# Substitutions in a nanobody designed against a bacterial Dabb family protein

The target, a bacterial Dabb family protein or one domain of it: MSTTEKKPVEHLVILRWKSTASESAKKDAEEAIASLPKQIPGIDAYVGGRQNSPEAPGRGWDFGFRMTFRDIESRDVYLTHPVHVDVKTRFIEPIMDAAVVFDFEH

The starting nanobody: EVQLVESGGGLVQAGGSLRLSCAASGSVGTFLWSRWYRQAPGKQRELVASIFYNGTTKYVDSVKGRFTISRDNAENTLYLQMNSLKPEDTAVYYCWDLIYNGVLRMYWGQGTQVTVSS

The predicted pose of the binder on its target:
Amino acid sequence: MSTTEKKPVEHLVILRWKSTASESAKKDAEEAIASLPKQIPGIDAYVGGRQNSPEAPGRGWDFGFRMTFRDIESRDVYLTHPVHVDVKTRFIEPIMDAAVVFDFEH
Amino acid sequence: EVQLVESGGGLVQAGGSLRLSCAASGSVGTFLWSRWYRQAPGKQRELVASIFYNGTTKYVDSVKGRFTISRDNAENTLYLQMNSLKPEDTAVYYCWDLIYNGVLRMYWGQGTQVTVSS
């Protein structure tokens, strides 16, 4: 654990796409989200993937990801960062039905 | 179950002002992002202004210095103050909200007409 009082932030997001979303639009969104760590400072790790849990049968959540931010400041910069906003606007918003967001420090 | 209703549009002479309102009703939670869009006849809908949960605002260049986006969280209402209006501002204006209430969802209003005469 760091002695500097900065704590990493885990940013967890799960998404449900509109039923009308095409497979190609879903793939484009997934790739655009995955590209964010290379373009936005302060993202130390990323994993993302499609729902595959046997505990979630039926119409449910489709795609989830986790971003690890260096600290709260880096997470806050990301939330309004122009590249993140562009990805949300062009790739996510046209096909998104709903999302769940859960952030915590550790 | 959130509904957005715009109001405050109308006919105004060039150089005039209008204030648009977008009232949210229903199971309204926390506003994360709010936006005004506009659509002029024969054109695609375009972003005009946005305000984020932390109060940060952004504007398209053509309205900077003339338009101000703001939100009243106590009344669940988004505003667009439009000053120094020009005929090119004529459009249907739409509000858009990204709202958290257990889940994060997008909502659109039905639109309000703004007509600026020369």

The site combines a helical stretch of the target, including L79, T80, V85, K88, T89 and E93, with strand residues R16 and D97 to V101 and loop residues W61 and M96. The nanobody meets it with its three binding loops, CDR1, CDR2 and CDR3. Numbering runs sequentially along each chain, without an antibody scheme. All structures and outcomes here are computed, and none has been checked by experiment.

## 1. What does L32Y + N101G do to the starting design?

Neither the binder's L32, in CDR1, nor its N101, in CDR3, keeps in touch with the target. The pair comes out ahead in the prediction and becomes the running best. The new residues form no lasting contacts either, but binder R105 gains a salt bridge to target D97. The benefit may be indirect, perhaps through glycine letting CDR3 bend differently.

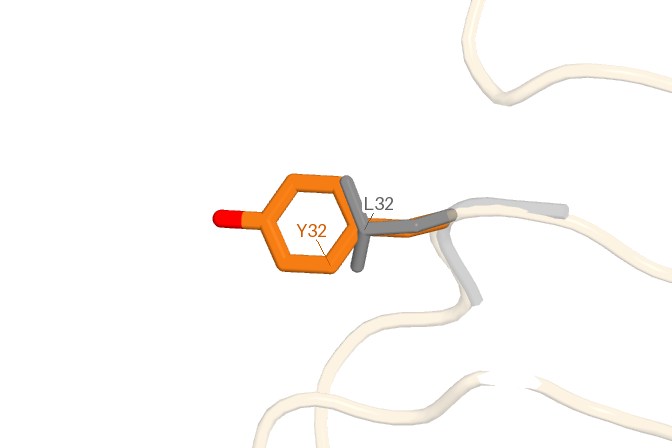
L32Y, with no target residue near enough to draw; close-ups show old side chains in gray, new ones in orange and target residues in blue. In every panel, a dashed line is a polar contact in that particular model; some don't hold up in repeat predictions, and the text doesn't count them.

## 2. How does F52P + V103A fare?

Binder F52, in CDR2, rests against target T80 and V85, while V103, in CDR3, lies against target W61 and A98. The variant ranks far worse and cannot be placed reliably on the target. Both substitutions remove hydrophobic surface, and proline may also distort CDR2.

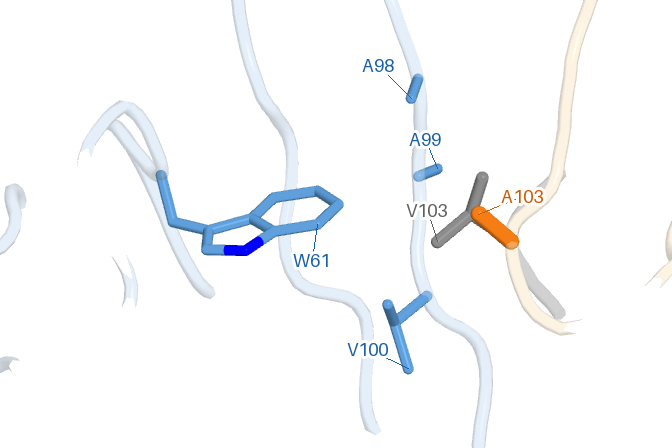
V103A laid onto the earlier design's pose, beside target W61, A98, A99 and V100.

## 3. What comes of Y53I + M106S?

The binder's Y53, in CDR2, touches target L79, and its M106, in CDR3, lies across target E93 and M96. This design falls far behind in the prediction, with no dependable binding geometry. Serine may be too short to cover methionine's patch, though losing the tyrosine ring could also matter.

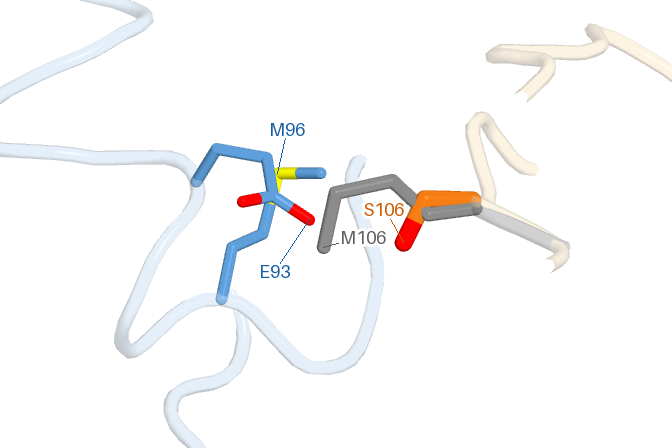
M106S near target E93 and M96.

## 4. What happens with V28I + M106K?

Binder V28, in CDR1, has no regular partner on the target, whereas M106 covers target E93 and M96. The modelled interaction gets much weaker, and the nanobody's position becomes uncertain. Lysine is the likelier cause, since it brings a charge to a spot held by a nonpolar side chain.

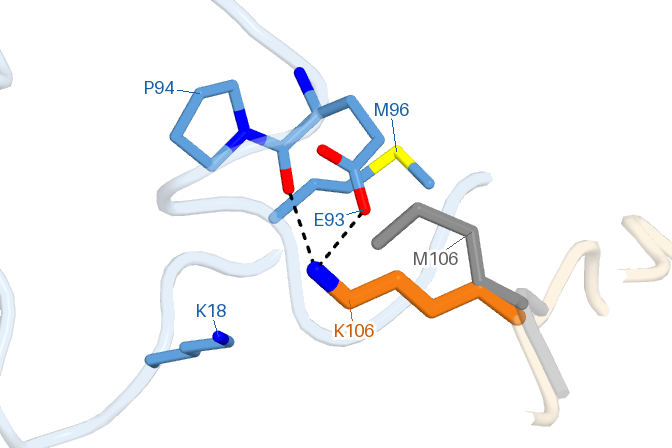
M106K with target K18, E93, P94 and M96.

## 5. How does Y53L + Y100R compare?

Binder Y53 leans on target L79, and Y100, in CDR3, only grazes target A99, V100 and V101. The variant ranks worse. Neither replacement holds on to the target, and binder F52 loses target V85. The broad aromatic rings may suit these hydrophobic surfaces better than a shorter leucine and a charged arginine.

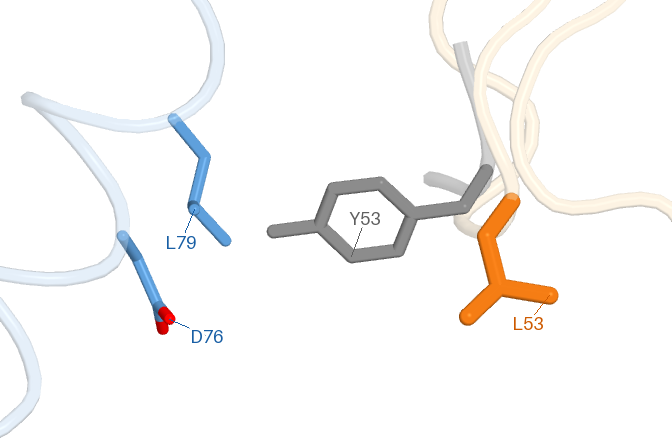
Y53L near target D76 and L79.

## 6. Where does T56I + M106K land?

The binder's T56, in CDR2, makes no persistent contact, and M106 still sits against target E93 and M96. The design comes out far behind in the prediction, without a trustworthy placement. A similar result with a different partner substitution strengthens the suspicion of M106K, although it is never tried alone.

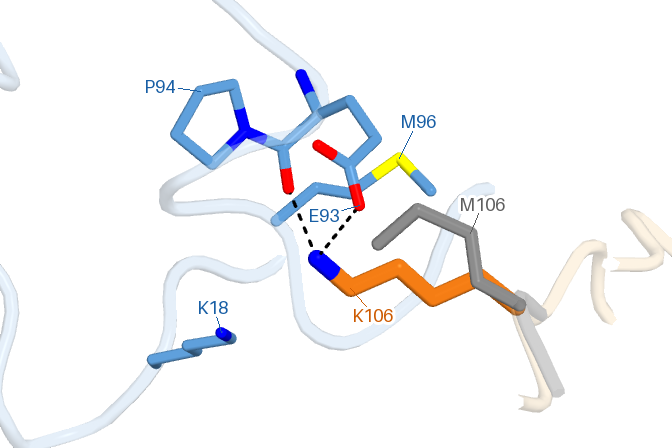
M106K among target K18, E93, P94 and M96.

## 7. What is the effect of L98E + M106Q?

Both positions are in the binder's CDR3, where L98 just brushes target M96 and M106 covers target E93 and M96. The modelled interaction gets stronger, making this the running best. E98 forms a salt bridge with target K88, despite lying near the negative E93. Q106 preserves methionine's contacts, and binder Y100 settles against target V101. The new charge pair is a plausible source of the gain, with glutamine supplying a neutral side chain of about methionine's length.

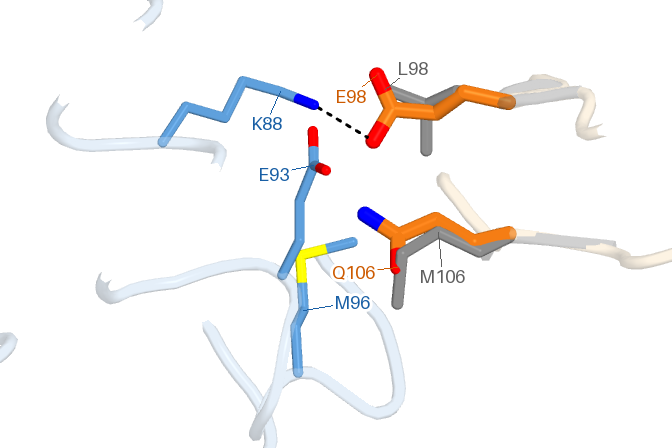
M106Q and L98E with target K88, E93 and M96.

## 8. What does R105G + Q106L bring?

Binder R105, in CDR3, pairs with target D97 and touches A98, while sitting near the positive R16. Binder Q106 lies on target E93 and M96. The result ranks worse. L106 keeps those contacts, but G105 hardly reaches D97, and binder Y100 loses target V101. The missing arginine salt bridge seems the likeliest cost.

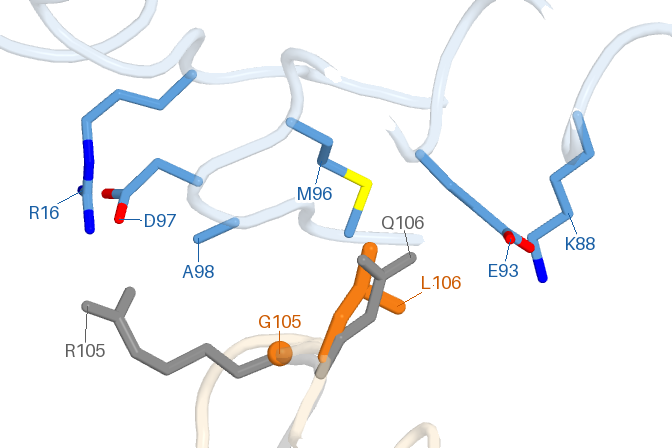
Q106L and R105G with target R16, K88, E93, M96, D97 and A98.

## 9. How does the design respond to R35K + E98W?

The binder's R35, at the end of CDR1, forms a salt bridge with target E93 and lies near K88, which binder E98 pairs with. The prediction puts this variant far behind. K35 keeps the bridge, W98 spreads over target K88, I92, E93 and M96, and new hydrogen bonds appear elsewhere. The added contacts apparently cannot make up for disturbing this cluster of charges, including the lost pairing with K88.

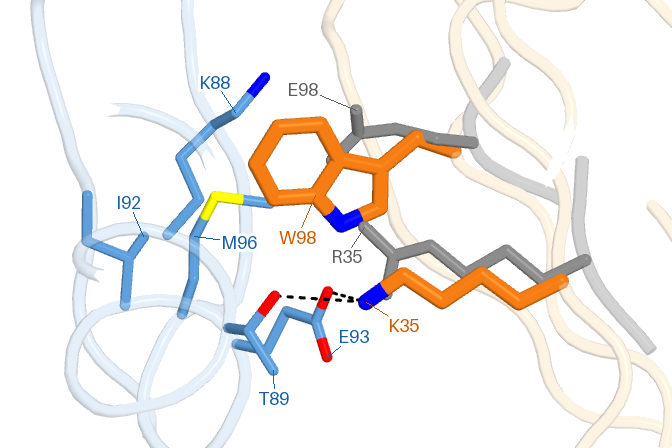
E98W and R35K with target K88, T89, I92, E93 and M96.

## 10. What follows from L104G + R105I?

Binder L104, in CDR3, touches target A99 and shares a backbone hydrogen bond with it, while R105 engages target D97 and A98. The modelled interaction gets much weaker. G104 retains the hydrogen bond but has no side chain to pack, I105 only skims D97 and A98, and binder V103 loses A98. Backbone pairing probably needs support from the side chains around it.

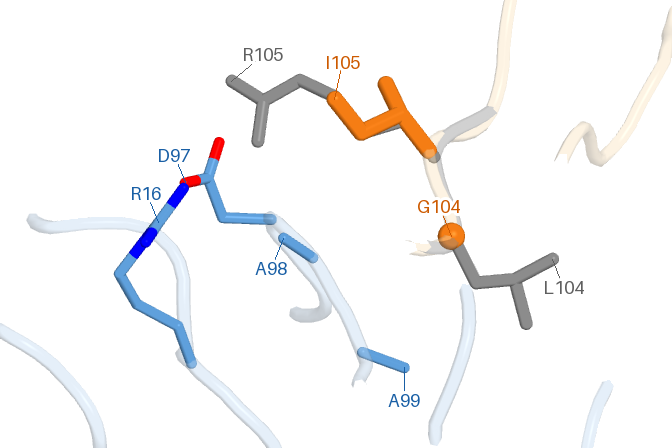
L104G and R105I with target R16, D97, A98 and A99.

## 11. And what about L104M + R105N?

Again the binder's L104 holds target A99, and its R105 pairs with D97 beside A98. This version comes out behind in the prediction. M104 reproduces leucine's contacts, N105 hydrogen-bonds to the D97 backbone, and binder Y100 loses target V101. A neutral hydrogen bond appears to be an incomplete replacement for arginine's charge and reach.

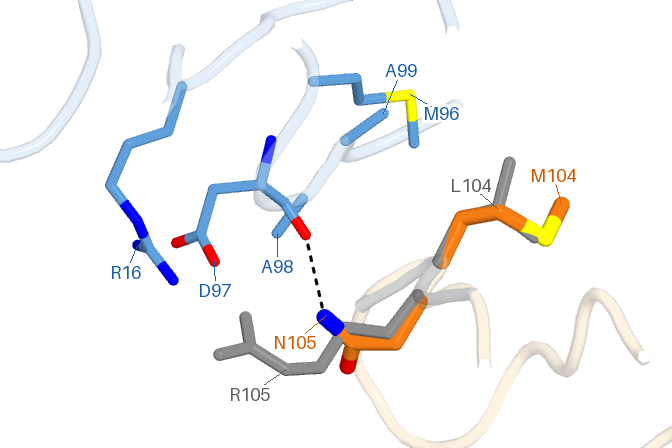
L104M and R105N with target R16, M96, D97, A98 and A99.

## 12. How does F52Y + Q106R turn out?

Binder F52 contacts target T80 and V85, and Q106 contacts target E93 and M96. The pair ranks far worse. Y52 keeps only T80, and binder Y100 loses target V101. R106 adds hydrogen bonds to the backbone of E93 and M96 but approaches the target's positive K18. Repulsion there would fit the earlier lysine results, though tyrosine's added hydroxyl may share the blame.

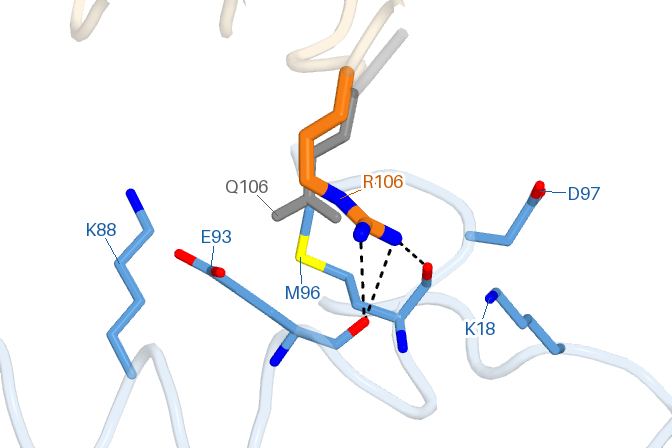
Q106R with target K18, K88, E93, M96 and D97.

## 13. What changes with Y32P + T56V?

The binder's Y32 makes only glancing contact with target L79, and T56 has no consistent partner. This design comes out ahead in the prediction and takes over as the running best. Neither new residue stays in contact with the target, but their neighbours shift. Binder W33 gains target T80 and gives up K88, while F52 takes over L79 from Y53. Proline may shape CDR1 favorably, but the contacts do not settle the cause.

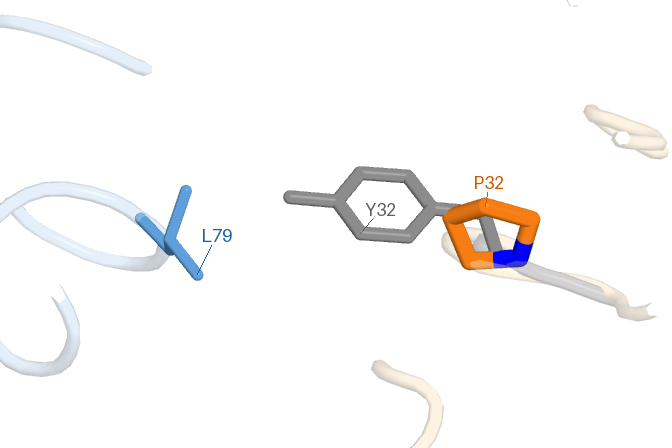
Y32P near target L79.

## 14. Where does W33F + Y100Q rank?

Binder W33, in CDR1, lies against target T80 and V85, and Y100 now both touches target V101 and hydrogen-bonds to its backbone. The variant ranks worse. F33 contacts V85 and K88, leaving T80, and Q100 loses hold of the target. Binder F52 moves from L79 to V85, Y53 returns to L79, and R35 hydrogen-bonds to T89. The larger original side chains probably fit the helix and strand better.

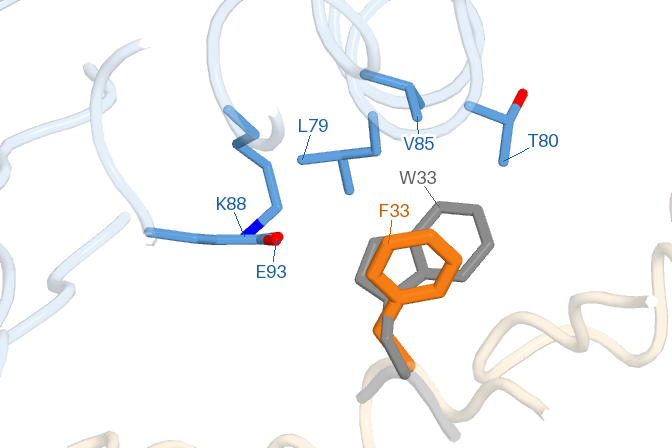
W33F with target L79, T80, V85, K88 and E93.

## 15. What results from R35L + Y100M?

The binder's R35 pairs with target E93, and its Y100 holds target V101 by packing and a hydrogen bond. The modelled interaction becomes much weaker. L35 merely grazes target T89, M100 touches V101 without the hydrogen bond, and binder W33 and F52 shift along the helix. Nonpolar side chains cannot supply either polar link, which probably explains the drop.

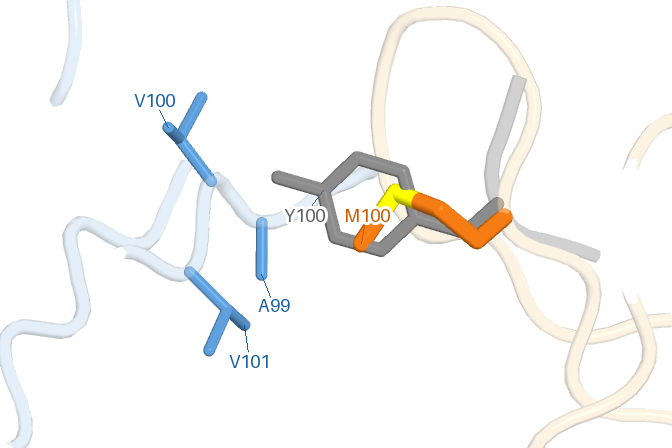
Y100M with target A99, V100 and V101.

## 16. How does F52M + V103W perform?

Binder F52 covers target L79 and T80, while V103 nestles against target W61 and A98. The design ends up far behind in the prediction. M52 retains only T80, Y53 takes up L79, and binder W33 loses T80. W103 touches the same residues as valine, so its bulk brings no new partner. Crowding there, or loss of the ring at 52, could be responsible.

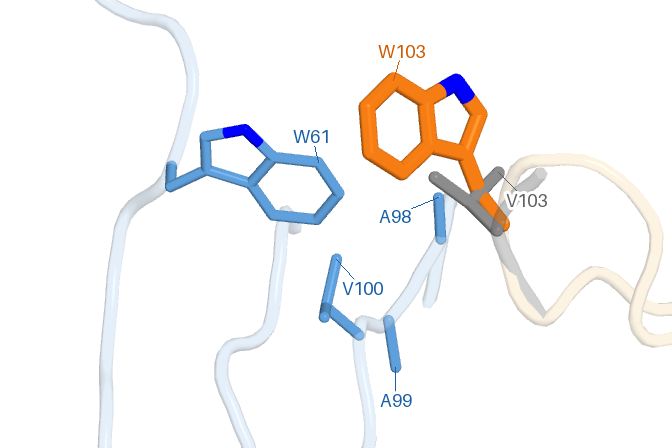
V103W with target W61, A98, A99 and V100.

## 17. What does Y100L + L104D do?

The binder's Y100 engages target V101, and its L104 touches target M96 and A99, with a backbone hydrogen bond to A99. The variant ranks far worse. L100 falls out of contact, and D104 keeps A99 but loses M96. Placing a charge against this nonpolar surface is probably costly, as is giving up tyrosine's hold on V101.

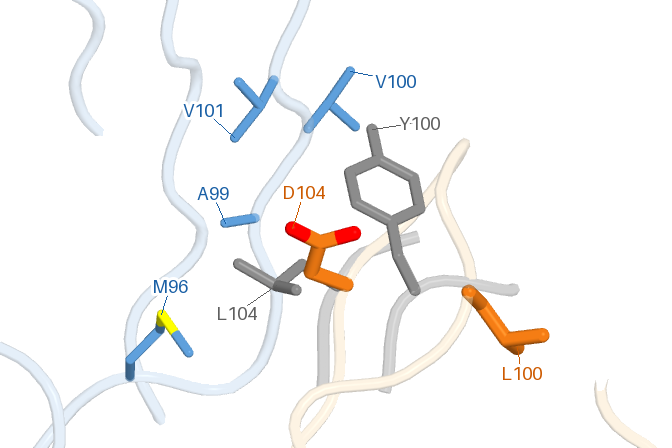
L104D and Y100L with target M96, A99, V100 and V101.

## The overall best design

The design from trial 13 is the best overall, carrying L32P + T56V + L98E + N101G + M106Q relative to the start. It ranks far better than the starting nanobody, and its interface is predicted with confidence.

Its sequence: EVQLVESGGGLVQAGGSLRLSCAASGSVGTFPWSRWYRQAPGKQRELVASIFYNGVTKYVDSVKGRFTISRDNAENTLYLQMNSLKPEDTAVYYCWDEIYGGVLRQYWGQGTQVTVSS

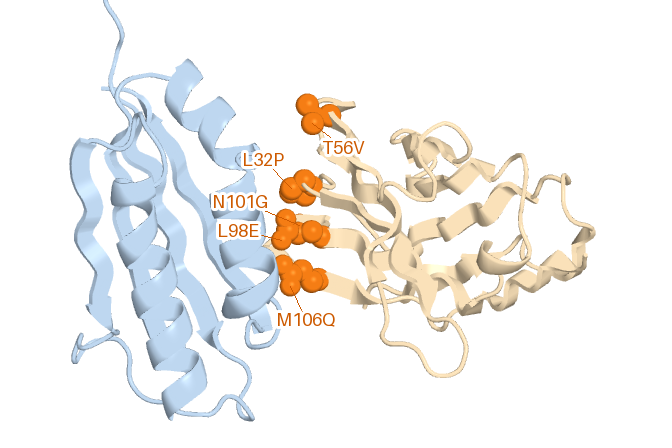
The final complex, with the target in pale blue, the binder in pale orange and side chains that differ from the start as orange spheres.

## What this target wants from a binder

Because substitutions come in pairs, preferences at single positions remain inferences. On the helical side, the predictions favor aromatic binder residues: W33 against target T80 and V85, F52 against L79 and T80, and W96 against E93. They also favor complementary charges, with binder R35 meeting target E93, E98 meeting K88, and R105 meeting D97.

Along the target's strand, the favored binder has Y100 to pack and hydrogen-bond at V101, a compact hydrophobic V103 beside W61 and A98, and a nonpolar L104 that pairs its backbone with A99 and also touches M96. Position 106 does best with a long, neutral side chain such as glutamine or methionine over target E93 and M96. Positions outside the contact surface, including 32, 56 and 101, may help by shaping the loops.

The predictions argue against a positive charge at binder position 106, a negative charge or glycine at 104, replacing the aromatics at 33, 52 and 100, and trading salt bridges for hydrophobic contact. Extra contacts alone do not make a design rank better.